Designing a nanobody against a bacterial PIN domain

The target is a bacterial PIN domain-containing protein, or possibly one domain of it. The site spans several helices and adjoining loops, with both hydrophobic and charged side chains. All structures and outcomes here come from calculation, not from experiment.

Target sequence: MRKSIYLDINIVIDILDTNRPNSQSAKALLKHLSYENIKIVISEDMLSTIFYIVKNKQAVLEFFQLIQKRWLISPFGQDVIKEAIKLSLAKNLDFEDTAQCLCAKENGCMALITNDHRFYDCGIKQYTSDEALKNISTFH

Starting nanobody: EVQLVESGGGLVQPGRSLTLSCAASGFTIDDYIMGWYRQAPGKQRELVAAIFIDLPIYADSVKGRFTISRDNAKNSIYLQMNSLRPEDTALYYCAALSTGEFTFYWGQGTQVTVSS

Modelled complex:
């Protein structure tokens, strides 16, 4: 079965925005994941966020057309949302981080990529973009 | 400043091949999503193929027949078009999408005509 890795929204933004400090490592990671035929998973809400932020709506839609052919764009679903709300209220967690982690777990992703060391830990292995590059062989 | 120049279009018979080229200047293609689009008379412009960080993507209608590639040293992309059909007749555009600014840059197009 093809292995999969979840990218948090900030990794996707790092790939898109060359001015961000982690842009080069995020792009390099994407290149290696594609070469190794590892499935990339993101959550459906990221499309809404990116579309809202970016002024050139046609260009954003063309980008979405490209990634939907190769990436798995997953909904959260009721169970992930319910659990993310519960945990966020009980533990004062970042809701988006919590929902992303639970989404990655529900999709059976072997790892979650984030450059935020404070990202919620739902029991899935986490790597920064640099760490993932150094450990690319473990994703086979 | 930013320029995309297509070449390689022409008139060919069905079943034959063509290679389109697009030379980019004013930017480095490494940092862009590069692609080929086409527009037939009376139809909307459509994606043919794109390449992002060595990841090629193809429209279903051309998959298996067309191949996109890039040569970073020449700052160029290519479209190898095999087994051409009359429905491939269109004006073919090179496009670059700046992901940081989400800005499209377009070439002027090169005509491909497939007829008996």
């Amino acid at each position: 079965m093809r292995k999969s890795i979840y990218l948090d929204i900030n990794i996707v933004i790092d790939i898109l925005d060359t001015n961000r400090p982690n842009s080069q490592s995020a792009k390099a990671l994407l290149k290696h994941l594609s070469y190794e035929n590892i499935k990339i998973v993101i959550s459906e809400d990221m499309l809404s966020t990116i579309f809202y932020i970016v002024k050139n709506k046609q260009a954003v839609l063309e980008f979405f057309q490209l990634i939907q052919k190769r990436w798995l764009i997953s909904p959260f679903g009721q169970d992930v949302i319910k659990e993310a709300i519960k945990l966020s209220l009980a533990k004062n967690l970042d809701f988006e981080d919590t929902a992303q982690c639970l989404c990655a777990k529900e999709n059976g992703c072997m790892a979650l990529i984030t450059n935020d060391h404070r990202f919620y830990d739902c029991g899935i292995k986490q790597y920064t973009s640099d760490e993932a590059l150094k450990n690319i062989s473990t994703f086979h | 400043e930013v320029q995309l120049v297509e070449s390689g279009g022409g008139l060919v018979q069905p079943g034959r091949s063509l290679t389109l080229s697009c030379a980019a200047s004013g930017f480095t293609i490494d940092d862009y999503i590069m692609g080929w689009y086409r527009q037939a008379p009376g139809k909307q412009r459509e994606l043919v193929a794109a390449i992002f960080i060595d990841l090629p993507i193809y429209a279903d209608s051309v998959k298996g027949r067309f191949t996109i590639s890039r040569d970073n040293a020449k700052n160029s992309i290519y479209l190898q078009m095999n087994s051409l059909r009359p429905e491939d007749t269109a004006l073919y555009y090179c496009a670059a999408l700046s992901t940081g600014e989400f800005t499209f840059y377009w070439g002027q197009g090169t005509q491909v005509t497939v007829s008996s």

Residues are numbered sequentially along each chain, not by an antibody scheme. Each design is made from and compared with the template, the best nanobody so far.

The first design carries I53L in CDR2, where Ile53 lies against target Lys27, Leu30 and Lys31. The substitution is predicted to be harmless but offers no gain, so Ile53 stays. Leucine keeps the same partners, probably because it is similar in size and hydrophobicity.

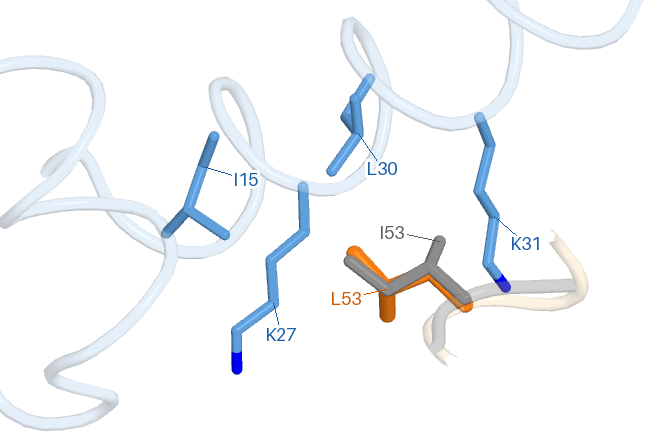
I53L is shown near target Lys27, Leu30 and Lys31, with the old side chain gray, the new one orange and target residues blue. Each close-up shows one of several predicted models, with close polar atoms joined by dashes; only those that persist from model to model count as bonds in the text.

F102H changes a CDR3 phenylalanine that touches target Leu16, Val54, Ala59, Val60 and Phe63 and hydrogen-bonds through its backbone to Asn56. The design outperforms the template in silico and replaces it. Histidine only grazes target Asn56, while the nanobody shifts and its Ile33, Leu55 and Ile57 gain contacts. The local losses do not explain the improvement, which may come from the new pose.

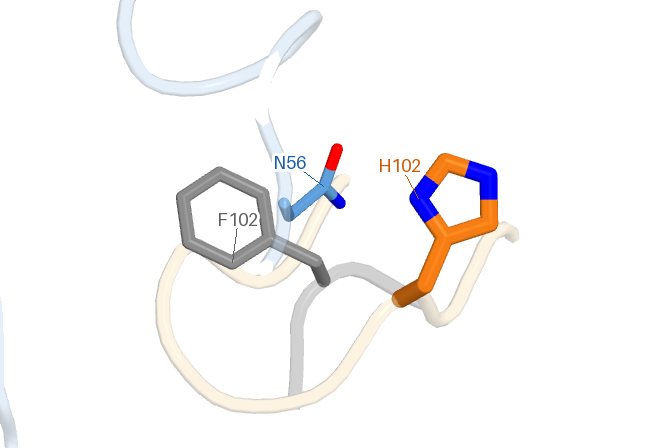
F102H is shown beside target Asn56, with the old binder overlaid on the new pose.

I53F places a ring where Ile53 now meets target Lys27 and Lys31. Predicted binding is weaker. Phenylalanine keeps both partners and adds target Leu30, so the contacts leave the decline unexplained.

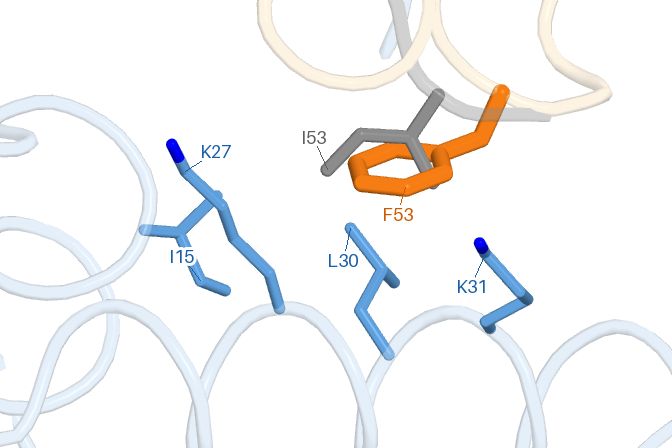
I53F is shown with target Ile15, Lys27, Leu30 and Lys31.

The next design pairs A50K in CDR2 with H102S. Ala50 scarcely reaches target Glu62 and Leu66, and His102 only brushes target Asn56. The calculation favors the pair, and both enter the template. Lys50 forms a salt bridge with target Glu62, hydrogen-bonds to Gln65 and rests against Leu66, while Ser102 remains marginal. Lysine's reach and charge plausibly outweigh a lost hydrogen bond from binder Tyr37 to target Glu62, though neither substitution is tested alone.

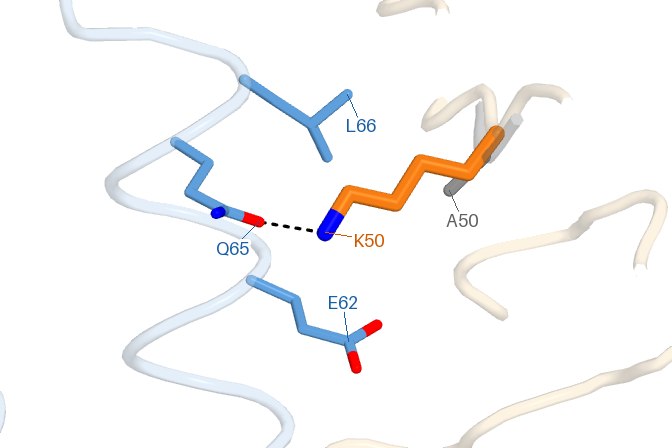
A50K is shown with target Glu62, Gln65 and Leu66.

F52L removes a CDR2 ring that sits against target Ile15, Phe63 and Leu66. This design underperforms in silico. Leucine retains the latter two partners but appears too small to reach Ile15.

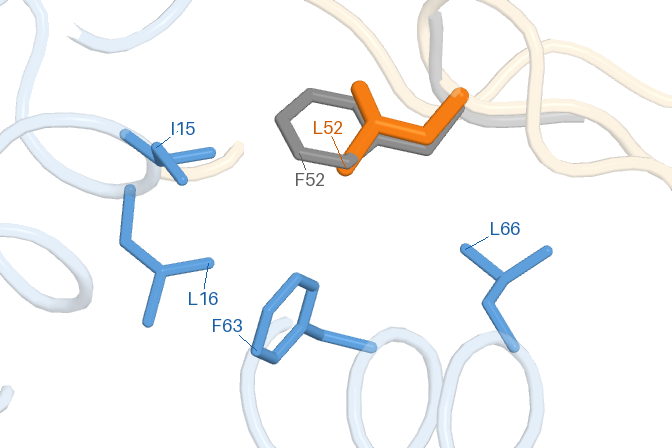
F52L is shown with target Ile15, Leu16, Phe63 and Leu66.

S102M and F104I alter CDR3, where Ser102 skims target Asn56 and Phe104 contacts target Gln58. Predicted binding is stronger, and this becomes the template. Met102 settles against target Asn56, Ile104 has no steady partner, and binder Thr99 gains target Val54. The loop may sit more snugly, but the credit cannot be divided between the substitutions.

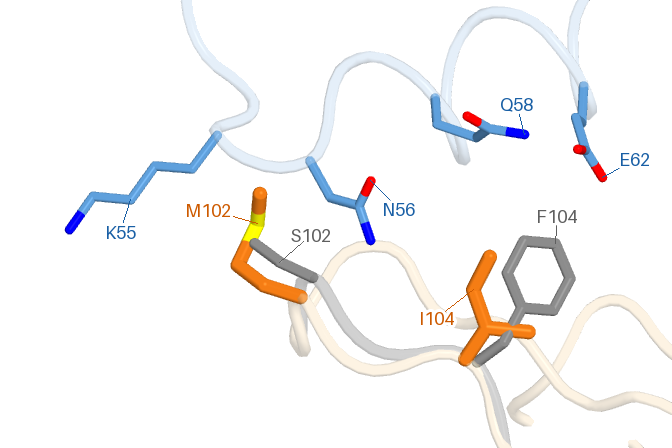
S102M and F104I are shown with target Lys55, Asn56, Gln58 and Glu62.

F52L is tried on this new template, where Phe52 still meets target Ile15, Phe63 and Leu66. It is strongly disfavored by the calculation. Leucine again misses Ile15, and the salt bridge from binder Asp30 to target Lys31 is lost, as it was with the earlier F52L. The ring may therefore help position neighboring residues.

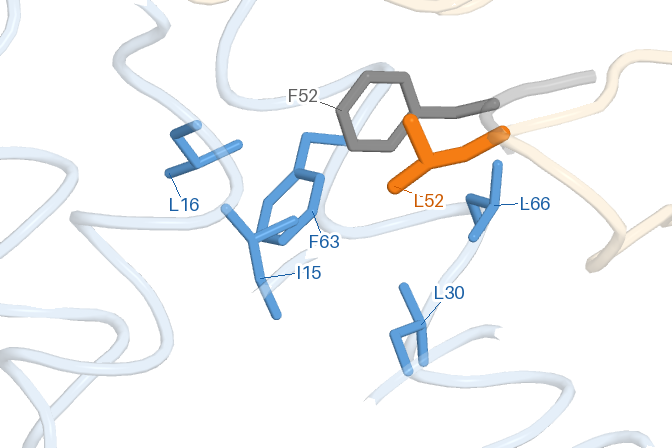
F52L is shown among target Ile15, Leu16, Leu30, Phe63 and Leu66.

I53F is next combined with E101R in CDR3. Ile53 touches target Lys27, Leu30 and Lys31, and the Glu101 backbone hydrogen-bonds to target Asn56. Predicted binding is about the same, so the template stands. In a shifted pose, Phe53 trades target Lys27 for Ser34 and Tyr35, while Arg101 loses the hydrogen bond and only grazes target Leu16 and Thr18. Gains and losses may cancel.

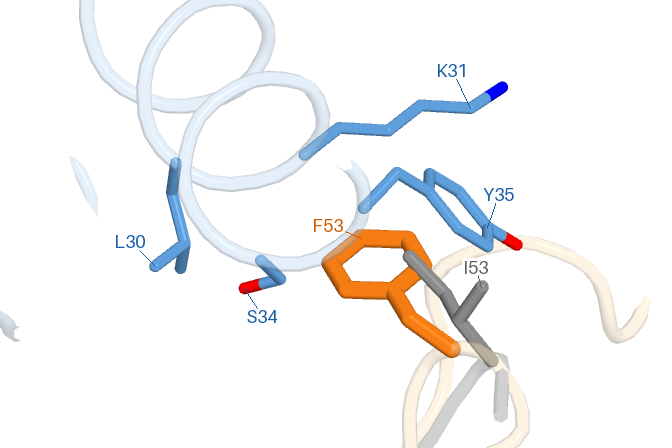
I53F is shown with target Leu30, Lys31, Ser34 and Tyr35, with the old binder overlaid on the new pose.

F52L and D54G both change CDR2. Phe52 contacts target Ile15, Phe63 and Leu66, whereas Asp54 lightly touches target Lys31 and Ser34. The design underperforms by a wide margin in silico. The nanobody moves, leaving Leu52 with only target Leu66 and Gly54 with no lasting contact. Lost aromatic packing is a likely cause, and glycine may also loosen the loop.

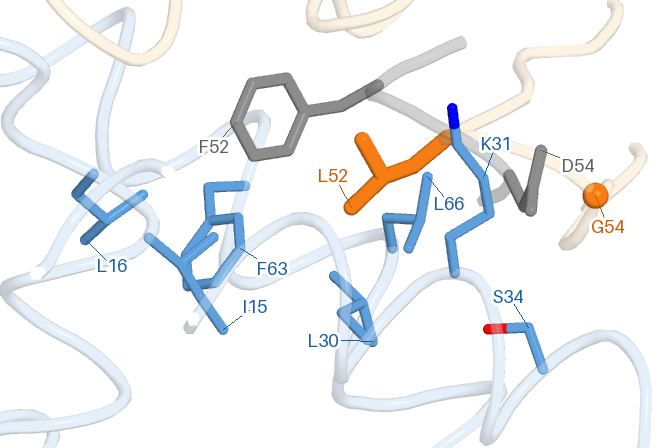
F52L and D54G are shown with target Ile15, Lys31, Ser34, Phe63 and Leu66.

L55S puts a small polar residue in place of a CDR2 leucine that leans on target Leu66. The substitution is predicted to be harmful. Serine meets target Arg70 instead, and in the altered pose binder Asp31 loses its salt bridge to target Lys27. The hydrophobic contact between the leucines probably helps seat the loop.

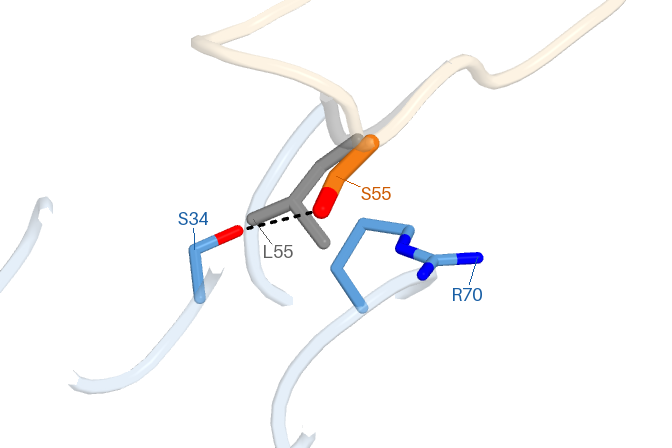
L55S is shown with target Ser34 and Arg70, with the old binder overlaid on the new pose.

T99Y enlarges a CDR3 threonine that touches target Leu16, Val54 and Ala59 and hydrogen-bonds to the backbone of that leucine. The calculation favors it, and Tyr99 joins the template. Tyrosine gives up that bond but keeps the packing, adds target Phe63 and makes a backbone-to-backbone hydrogen bond with target Asn56. Its ring likely helps by covering much of the hydrophobic patch that binder Phe102 occupied at the start.

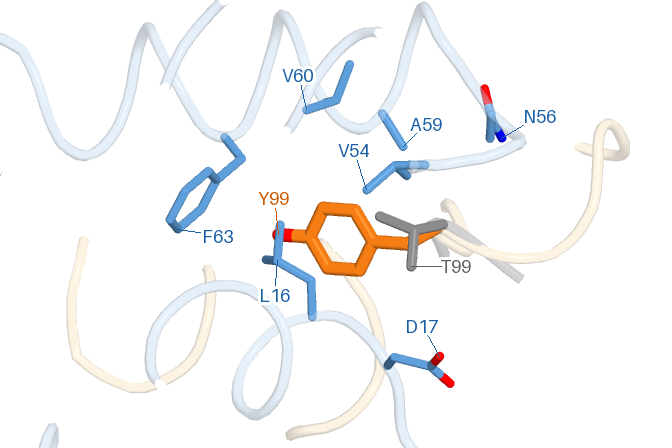
T99Y is shown with target Leu16, Val54, Asn56, Ala59 and Phe63.

K50A and F52I come together. Lys50 engages target Glu62, Gln65 and Leu66, and Phe52 now lies against target Ile15, Leu16 and Phe63. Predicted binding is far weaker. The pose changes, with Ala50 keeping only target Leu66 and Ile52 only target Phe63. The loss of lysine's polar bonds and of the ring's packing may both contribute.

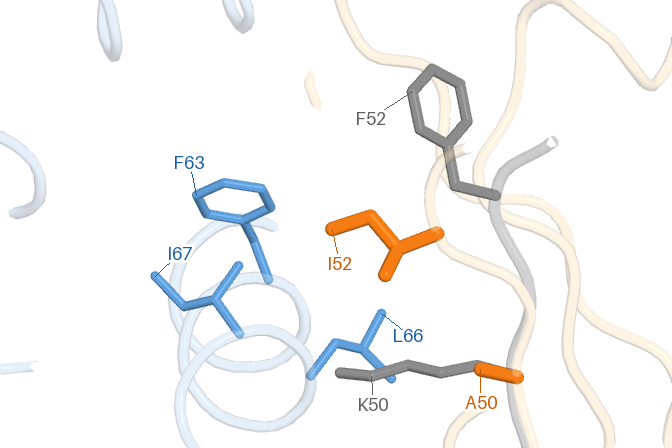
K50A and F52I are shown with target Phe63, Leu66 and Ile67, with the old binder overlaid on the new pose.

Another design joins F52L with I57V in CDR2. Phe52 has the same partners, and Ile57 rests on target Gln65 and Leu66. The pair is predicted to be very harmful. As the nanobody shifts, Leu52 touches only target Leu66, and Val57 exchanges target Gln65 for Lys69. The earlier F52L results suggest that losing the ring could suffice, leaving valine's effect unknown.

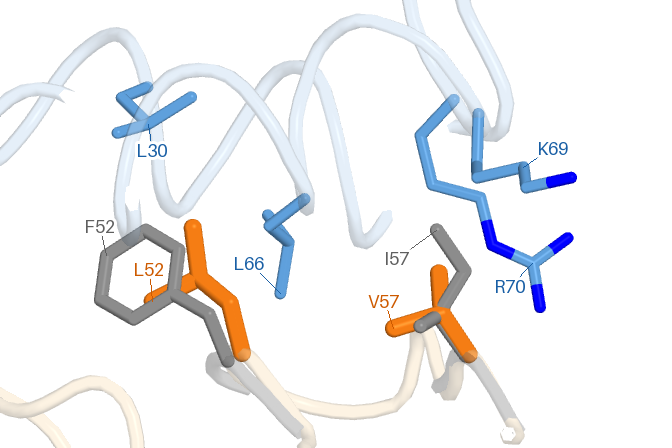
F52L and I57V are shown with target Leu30, Leu66, Lys69 and Arg70, with the old binder overlaid on the new pose.

F52W enlarges the ring facing target Ile15, Leu16 and Phe63, while M102Q replaces a methionine lying along target Lys55 and Asn56. The calculation strongly disfavors this design. No reliable pose emerges, so new contacts cannot be assigned. Tryptophan may be too bulky, but a role for glutamine cannot be excluded.

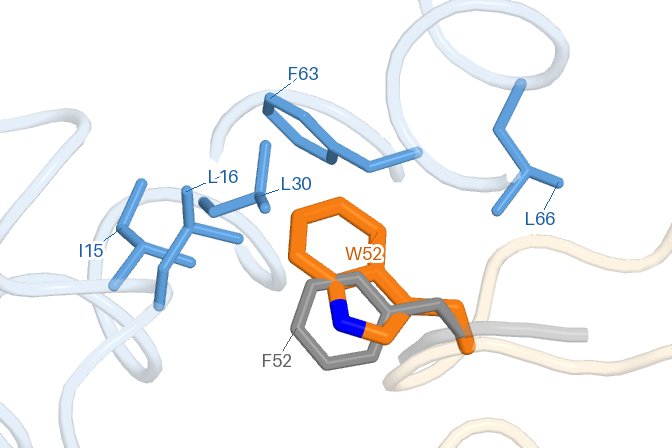
F52W is shown with target Ile15, Leu16, Leu30, Phe63 and Leu66.

I53F returns on its own, with Ile53 against target Lys27, Leu30 and Lys31. Predicted binding is much weaker. Phe53 meets target Lys31, Ser34 and Tyr35 in a displaced pose, and binder Asp31 loses target Thr18 and Lys27. The ring seems harder to accommodate than isoleucine, although its cost depends on the surrounding sequence.

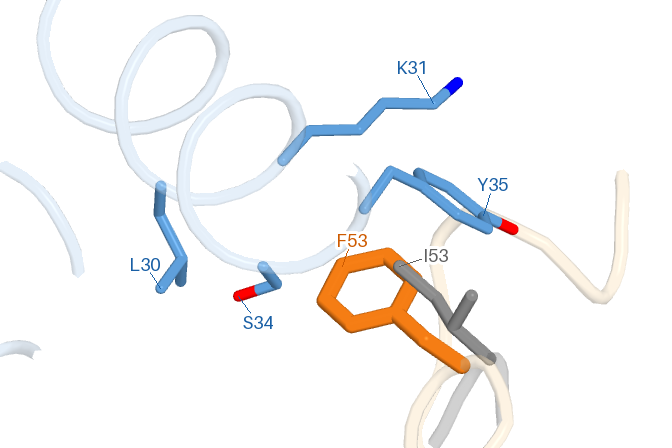
I53F is shown near target Lys31, Ser34 and Tyr35, with the old binder overlaid on the new pose.

L97Q introduces an amide in CDR3, where Leu97 contacts target Gln58, Ala59 and Glu62. The design underperforms the template in silico. Glutamine leaves those partners and merely brushes target Asn56, which suggests that this stretch of helix suits a nonpolar side chain.

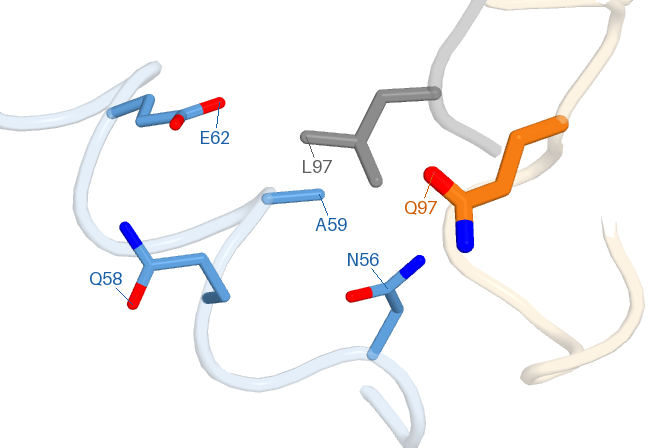
L97Q is shown with target Asn56, Gln58, Ala59 and Glu62.

F52L is then made alone on the Tyr99 template, where Phe52 touches target Ile15, Leu16 and Phe63. It is predicted to be very harmful. Leucine contacts only target Leu66, and binder Tyr99 loses target Val54. A ring in CDR3 apparently cannot make up for the one removed from CDR2.

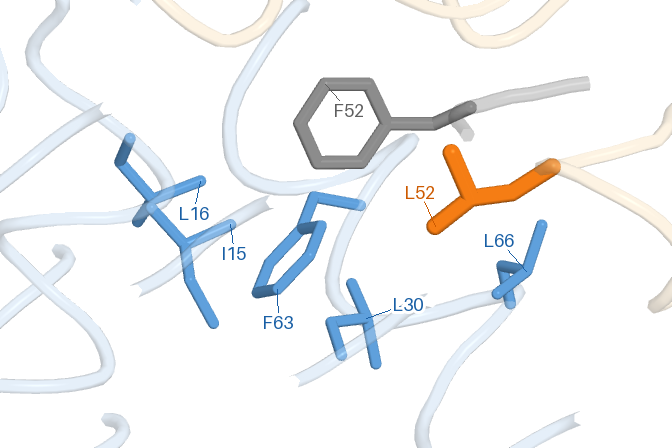
F52L is shown beside target Ile15, Leu16, Leu30, Phe63 and Leu66.

The best design is thus the template established by T99Y. It differs from the starting nanobody by A50K, T99Y, F102M and F104I, far outperforms it in silico, and has a confidently predicted interface.

Final nanobody: EVQLVESGGGLVQPGRSLTLSCAASGFTIDDYIMGWYRQAPGKQRELVAKIFIDLPIYADSVKGRFTISRDNAKNSIYLQMNSLRPEDTALYYCAALSYGEMTIYWGQGTQVTVSS

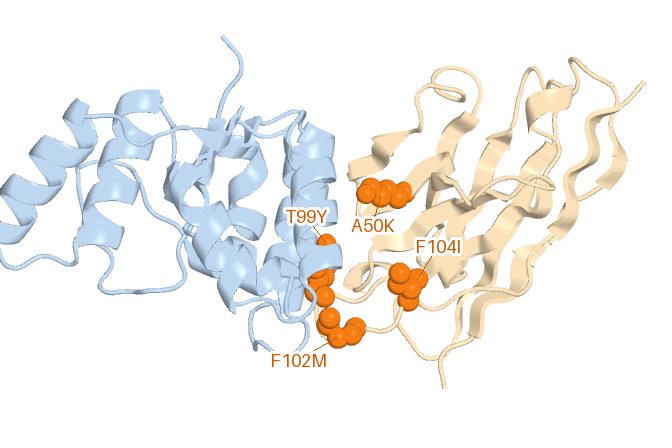
The final complex is shown with the target pale blue, the binder pale orange and the side chains that differ from the start as orange spheres.

Against this target, the predictions favor a hydrophobic center bordered by polar bonds. Binder Phe52 and Tyr99 supply aromatic rings over target Leu16 and Phe63, while aliphatic Ile53, Leu55 and Leu97 of the binder cover the surrounding helices. At the border, the favored design pairs binder Lys50, Asp30 and Asp31 with target Glu62, Lys31 and Lys27, respectively, and its CDR3 backbone hydrogen-bonds to target Asn56. Binder positions 102 and 104 need not be aromatic. The predictions argue against phenylalanine at binder position 53, serine at 55 and glutamine at 97, and most consistently against replacing Phe52, since every design lacking it is disfavored.